# Substitutions in a minibinder against ribosomal protein uL5

The target is large ribosomal subunit protein uL5 from the Parcubacteria group.

Target sequence: MVNKKIPLSGNNYQKNTVQILQKELGIKNVSALPKVEKIVINIGLGRTLSDEKFLEVALRDMALITGQKLKTTLAKKSIANFKIREGMIIGAVATLRGKKMYDFISRLVNVALPRTRDFRGISLKSLDKRGNLTIGVKEHIVFPEIKSDEIKNIFGFGITITVKAKNKEEAAVLYKALAFPMQI

Starting binder sequence: EDFEEMFEEVMNFAQNEGKFPDEMSELTELMAELADADDENPEEAEKLLEKILEKVREIYEKMQQ

Modelled complex:
Amino acid sequence: MVNKKIPLSGNNYQKNTVQILQKELGIKNVSALPKVEKIVINIGLGRTLSDEKFLEVALRDMALITGQKLKTTLAKKSIANFKIREGMIIGAVATLRGKKMYDFISRLVNVALPRTRDFRGISLKSLDKRGNLTIGVKEHIVFPEIKSDEIKNIFGFGITITVKAKNKEEAAVLYKALAFPMQI
Amino acid sequence: EDFEEMFEEVMNFAQNEGKFPDEMSELTELMAELADADDENPEEAEKLLEKILEKVREIYEKMQQ
Repeated sequence: MVNKKIPLSGNNYQKNTVQILQKELGIKNVSALPKVEKIVINIGLGRTLSDEKFLEVALRDMALITGQKLKTTLAKKSIANFKIREGMIIGAVATLRGKKMYDFISRLVNVALPRTRDFRGISLKSLDKRGNLTIGVKEHIVFPEIKSDEIKNIFGFGITITVKAKNKEEAAVLYKALAFPMQI
Repeated sequence: EDFEEMFEEVMNFAQNEGKFPDEMSELTELMAELADADDENPEEAEKLLEKILEKVREIYEKMQQ
């Protein structure tokens, strides 16, 4: 019955990150530290989202990975310039905040990214001017929540991390404090 | 090309090259806004979708140079 491992609280992970940031930046005021605001997870518009069976599996697997349900969006009108038909699935998205966000970051950094064969680390060139980062995951099965006894529907998804930071350099310190792999 | 192919190429490019990070951040925010759009205000959802499509085309064209 009691085999459930008590997960580390998102607050504990955040508190450790704050201590590291205070040391690295020489800033005592917690309100002045950079922080992660949210993470947006998206499954792109593709032929797999048009297949109802694959969509059902994709949404189920992503709910396991993220800890919350993704929202799908549909085109309500045809848009000829882009060859979009009414009723076409545009995408599926989830926005993670708070504890779920930090739990996801932990699994991303400690399990998924190490399993990704071609991820070489974050560079300053990958960050937008505010320090936000977009990472693609080619195969969702790199996440520990997905059991691969039977490889079924493998798909990729995008991860966008939105931070509050003064610039790219401060954001890079934040990602390093969160234990993201950094490119030298 | 159709939008599905353009979107797939845009996302693959971001995954592999890490280029156009400002534009990719904007695209992602628009997608999140569309997902949160009120079903009782379909005009807002349509405007967001058009912005998304224009942003994808913008990034795709920059990729093609």

All structures and binding effects described here are inferred by computation, not measured.

## The N-terminal region and the start of helix 2

Round 1 makes D2E in the binder's N-terminal loop, where the aspartate only grazes target K83. The variant is predicted to roughly match its parent (the best design so far) and is not kept. The longer glutamate forms a salt bridge with K83, without evident benefit.

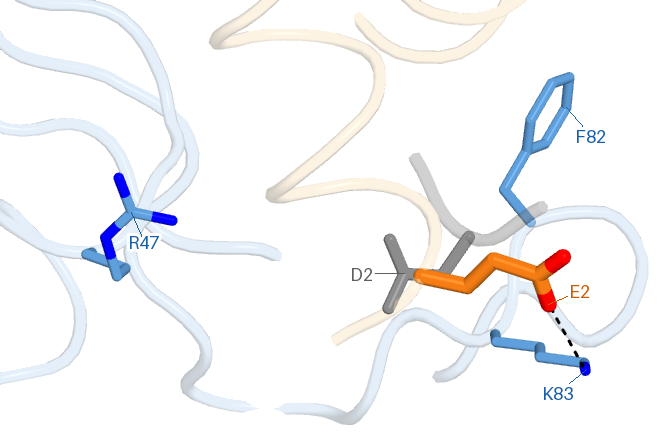
D2E beside target R47, F82 and K83, with the old side chain gray, the new one orange and target residues blue. Here and below, any dashes link polar atoms that lie close in one sampled model; the description keeps to bonds found in a majority of the models.

Round 2 combines E5Y in helix 1 with D22H in helix 2. Binder E5 has no lasting target contact, while D22 lies against target D128, despite their like charges, and hydrogen-bonds to the K129 backbone. Due to this pair, the modelled interaction is severely undermined. Binder Y5 makes no stable contact, and H22 loses the hydrogen bond and most of the packing. Position 22 is the likelier cause, but the substitutions are not separated.

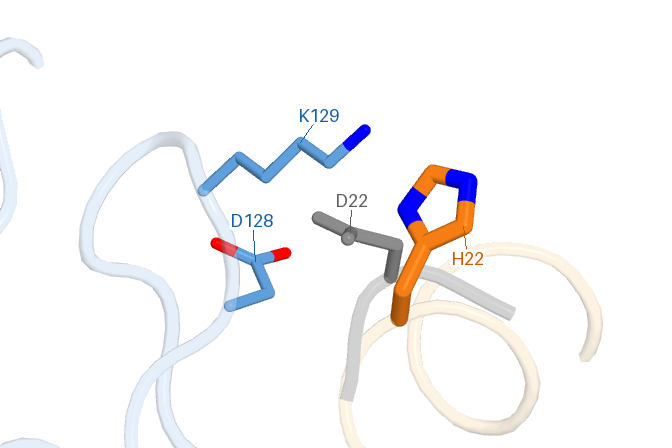
D22H beside target D128 and K129.

Round 3 evaluates E8I in helix 1, where the glutamate brushes target L45, G46 and R47. The result is predicted to bind more loosely than the parent. Isoleucine finds no stable partner, and binder F3 and E4 lose their packing against target L45 and M88, respectively. A β-branched residue may unsettle this part of the helix.

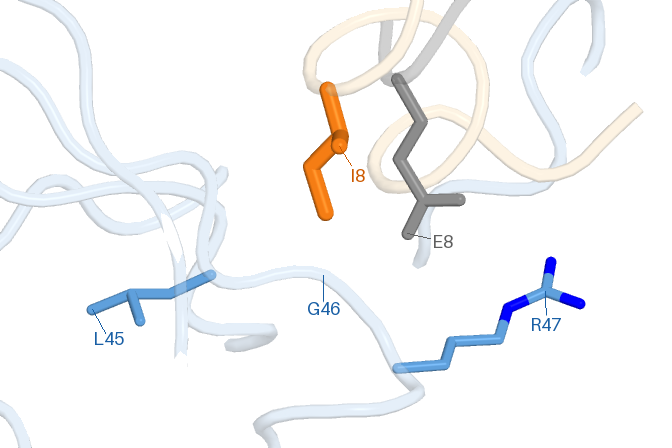
E8I beside target L45, G46 and R47.

## Helices 2 and 3 against the target's strands and adjoining loop

Round 4 introduces L49F in helix 3, where the leucine rests on target A75, I79 and I90. The variant is predicted to outperform the parent and replaces it. The ring contacts target A75, K76, K77, I84 and I90, and binder A45 now meets K76. The larger side chain probably covers this patch of nonpolar residues and lysine stems more fully.

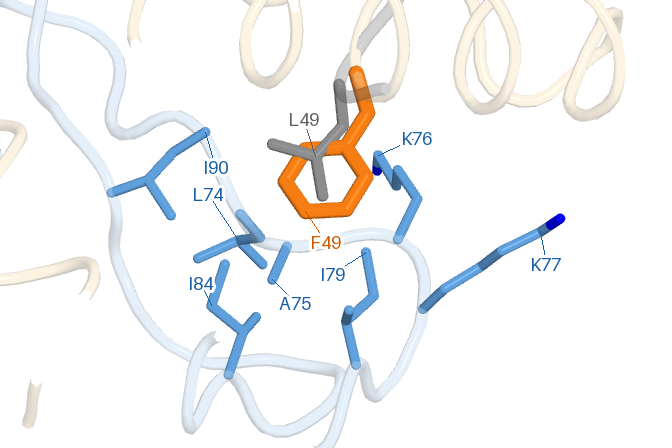
L49F among target A75, K76, K77, I79, I84 and I90.

Round 5 makes M31K in helix 2, where the methionine lies against target V93. Due to this substitution, the computed interaction is weakened. Lysine only skims V93 and nearby target residues, probably because its charge is poorly accommodated against a nonpolar strand surface.

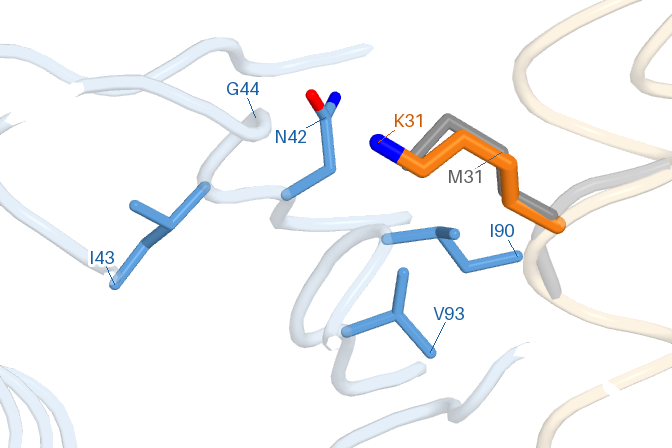
M31K near target N42, I43, G44, I90 and V93.

Round 6 evaluates D38Q, at a helix 2 position with no persistent target contact. The resulting design is a tighter predicted binder and becomes the parent. Glutamine hydrogen-bonds to the backbone of target T72 and L74 and packs against T73 and L74, while binder D39 gains a salt bridge with target K71. The extra reach and an amide that can both donate and accept hydrogen bonds plausibly suit this strand edge.

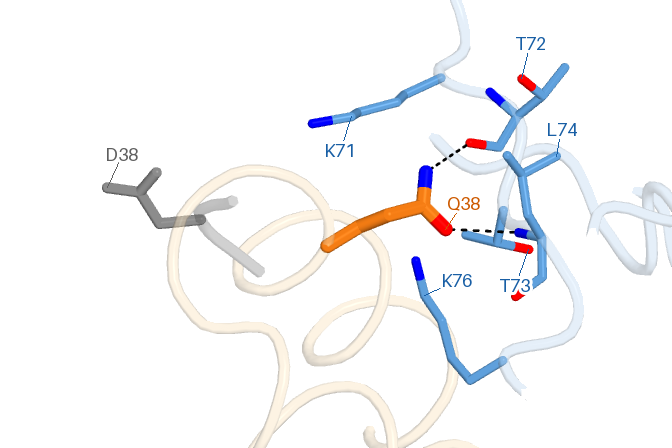
D38Q beside target K71, T72, T73 and L74, with the old binder superposed on the new pose.

Round 7 introduces A32L in helix 2, where the alanine sits against target V40. The variant is predicted to underperform the parent. Leucine makes only glancing contacts with target K38, V40, V93 and T95, and binder M31 loses its packing on V93. There seems to be too little room for the larger side chain.

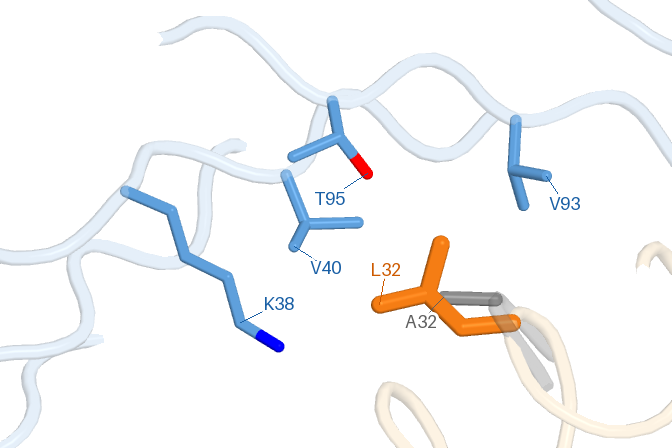
A32L near target K38, V40, V93 and T95.

Round 8 makes T28L one helical turn earlier, where the threonine contacts target V40 and T160 and hydrogen-bonds to the latter. Due to T28L, the modelled interaction is greatly weakened. Leucine packs against target N42, G158 and T160 but cannot form the hydrogen bond, and binder Q15 loses its backbone bond to target G136. Both the missing hydroxyl and the added bulk may contribute.

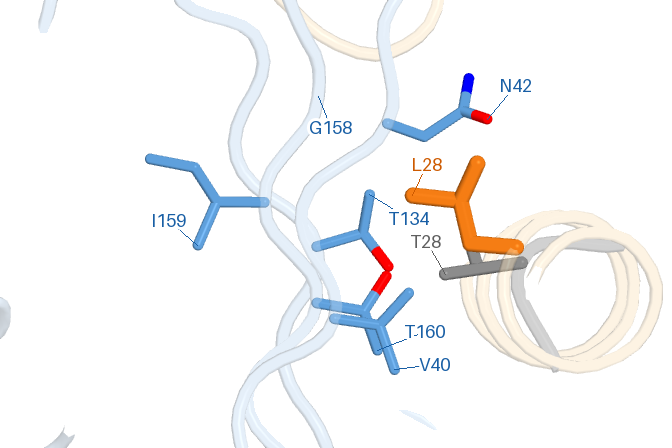
T28L near target V40, N42, G158 and T160.

Round 9 evaluates T28S at the same threonine. This design is expected to bind about as tightly as the parent, which stays in place. Serine gives up target V40 but retains the hydrogen bond to T160, suggesting that a compact hydroxyl side chain matters more here than threonine's methyl group.

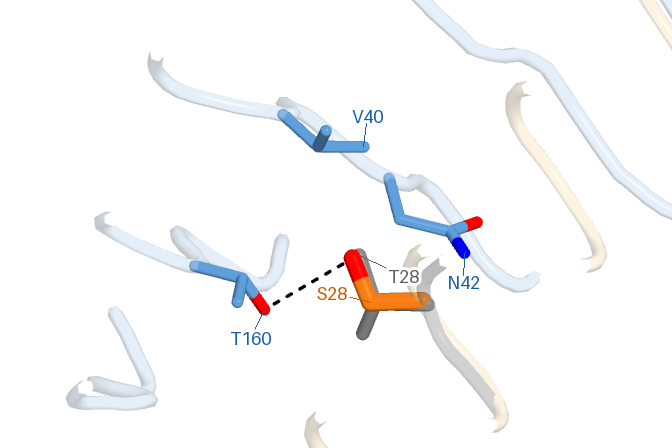
T28S near target V40, N42 and T160.

## Helix 1 and the ends of helix 2

Round 10 introduces M6F in helix 1, where the methionine lightly touches target F82. The variant is predicted to fall short of the parent. The new ring has no lasting target contact, binder F3 loses its backbone hydrogen bond with target F82, and binder E4 no longer packs against target L45 and G46. The rigid ring may shift helix 1.

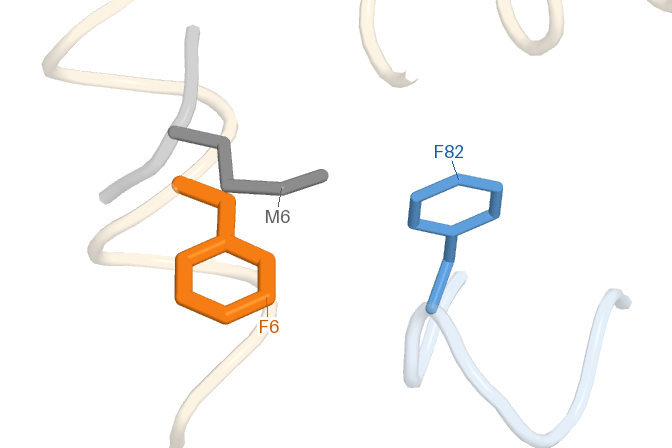
M6F beside target F82.

Round 11 makes D22A, removing the aspartate that lies against target D128 and K129 and bonds to the K129 backbone. Due to this substitution, the predicted interaction is undermined. Alanine scarcely reaches D128, and binder S25 also stops packing there. The lost hydrogen bond and packing apparently outweigh any relief of charge repulsion.

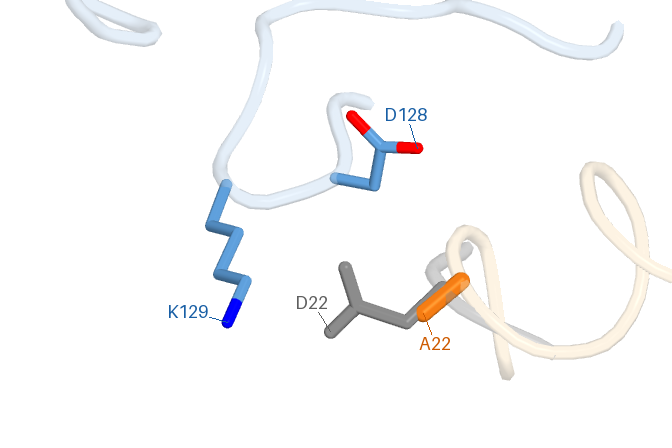
D22A beside target D128 and K129.

Round 12 evaluates P21A early in helix 2, where the proline rests on target S126, L127 and D128. The result is a looser predicted binder than the parent. Alanine keeps L127 and D128 but loses S126. The proline ring probably supplies both contact surface and local rigidity.

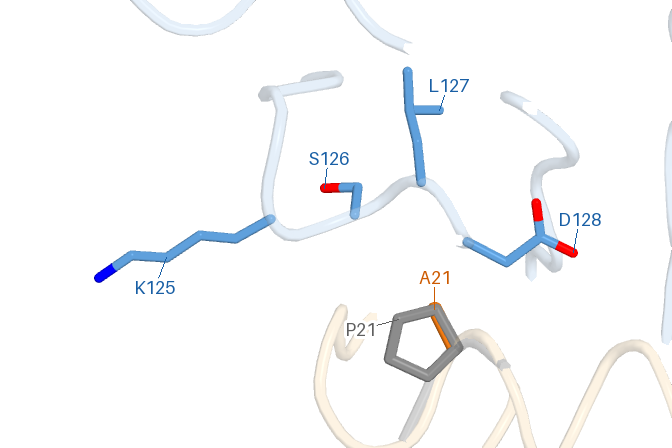
P21A beside target K125, S126, L127 and D128.

Round 13 combines D22E and D39Q, at opposite ends of helix 2. Binder D22 contacts target D128 and K129, while binder D39 forms a salt bridge with target K71. The pair is predicted to underperform the parent. Glutamate preserves the aspartate's contacts, although binder S25 loses its packing on target D128. Binder Q39 loses the bridge to K71, which pairs with binder D36 instead. Either substitution could account for the decline.

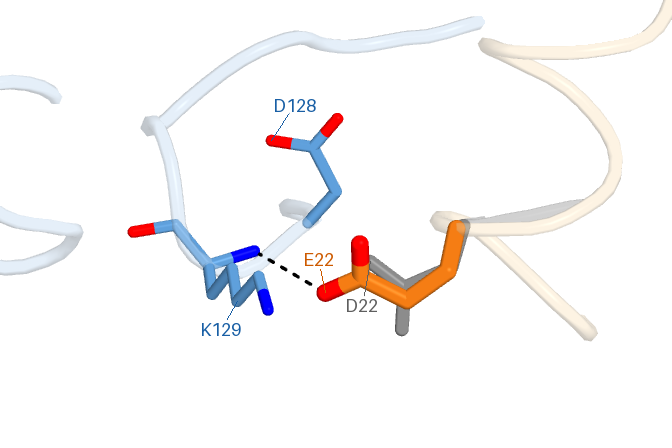
D22E beside target D128 and K129.

## Helix 3 and the target surface around I79

Round 14 makes F49K, replacing the ring that lies across target A75, K76, K77, I79 and I90. Due to F49K, the computed interaction is weakened. Lysine merely grazes target L74, and binder F3 and E4 lose contacts too. A positive charge probably suits neither the nonpolar patch nor the target lysines beside it.

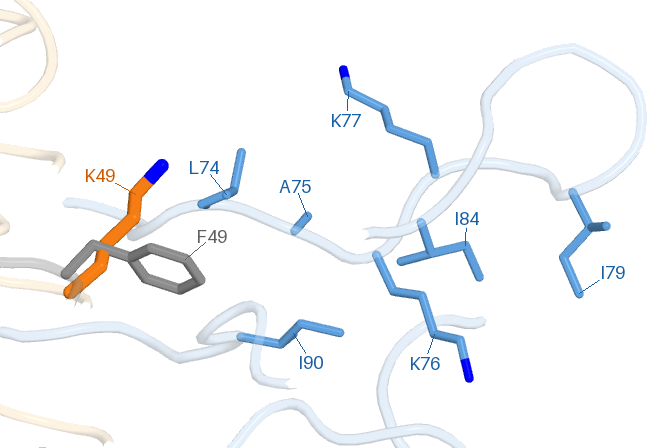
F49K among target L74, A75, K76, K77, I79 and I90.

Round 15 evaluates E50D together with L53V in helix 3. Binder E50 forms a salt bridge with target K77, and binder L53 rests on target I79. The resulting design is predicted to bind more tightly than the parent and is kept. Aspartate preserves the bridge, and valine contacts target F82 as well as I79. The shorter side chains may let the helix settle closer, but neither can be credited alone.

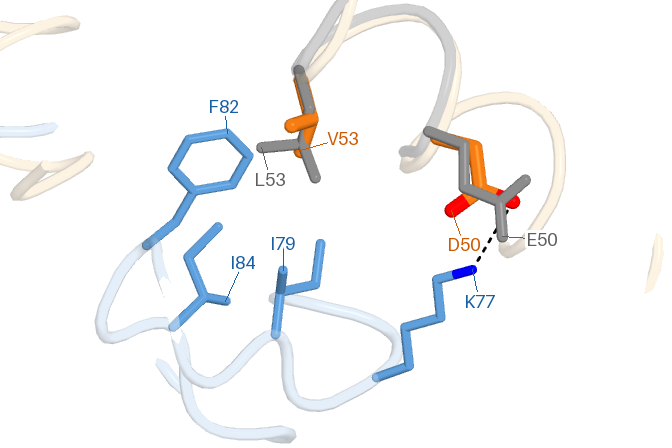
L53V and E50D beside target K77, I79, F82 and I84.

## The interface as a whole

The best design carries D38Q, L49F, E50D and L53V. It is predicted to bind far better than the starting design, and its interface is modelled with confidence.

Final binder sequence: EDFEEMFEEVMNFAQNEGKFPDEMSELTELMAELADAQDENPEEAEKLFDKIVEKVREIYEKMQQ

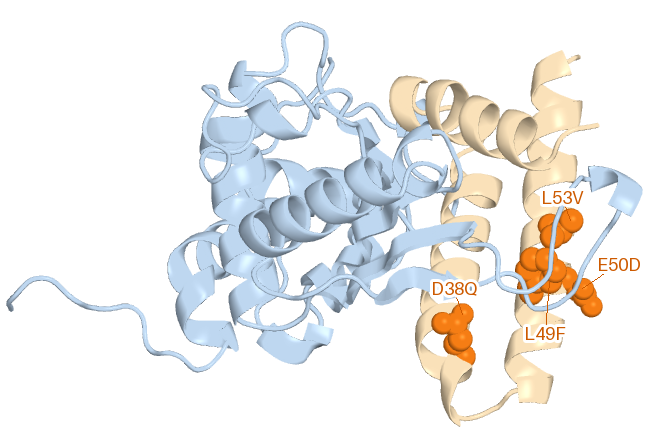
The final complex, with the target pale blue, the binder pale orange and side chains that differ from the start as orange spheres.

The predictions favor nonpolar coverage of the target surface around I79, F82, I84 and I90, with an aromatic ring at binder position 49, supported by F3 and by V53 (tested only with D50). Along binder helix 2, they favor proline at 21, a hydrogen-bonding aspartate at 22, a small hydroxyl at 28, nonpolar methionine at 31 and a small residue at 32. Glutamine at 38 reaches the target backbone, and an acid at 39 may help by pairing with target K71.

The predictions disfavor lysine at binder positions 31 and 49, leucine at 28 and 32, and trimming P21 or D22 to alanine. In helix 1, they also disfavor phenylalanine at 6 and isoleucine at 8, neither of which finds a lasting partner on the target.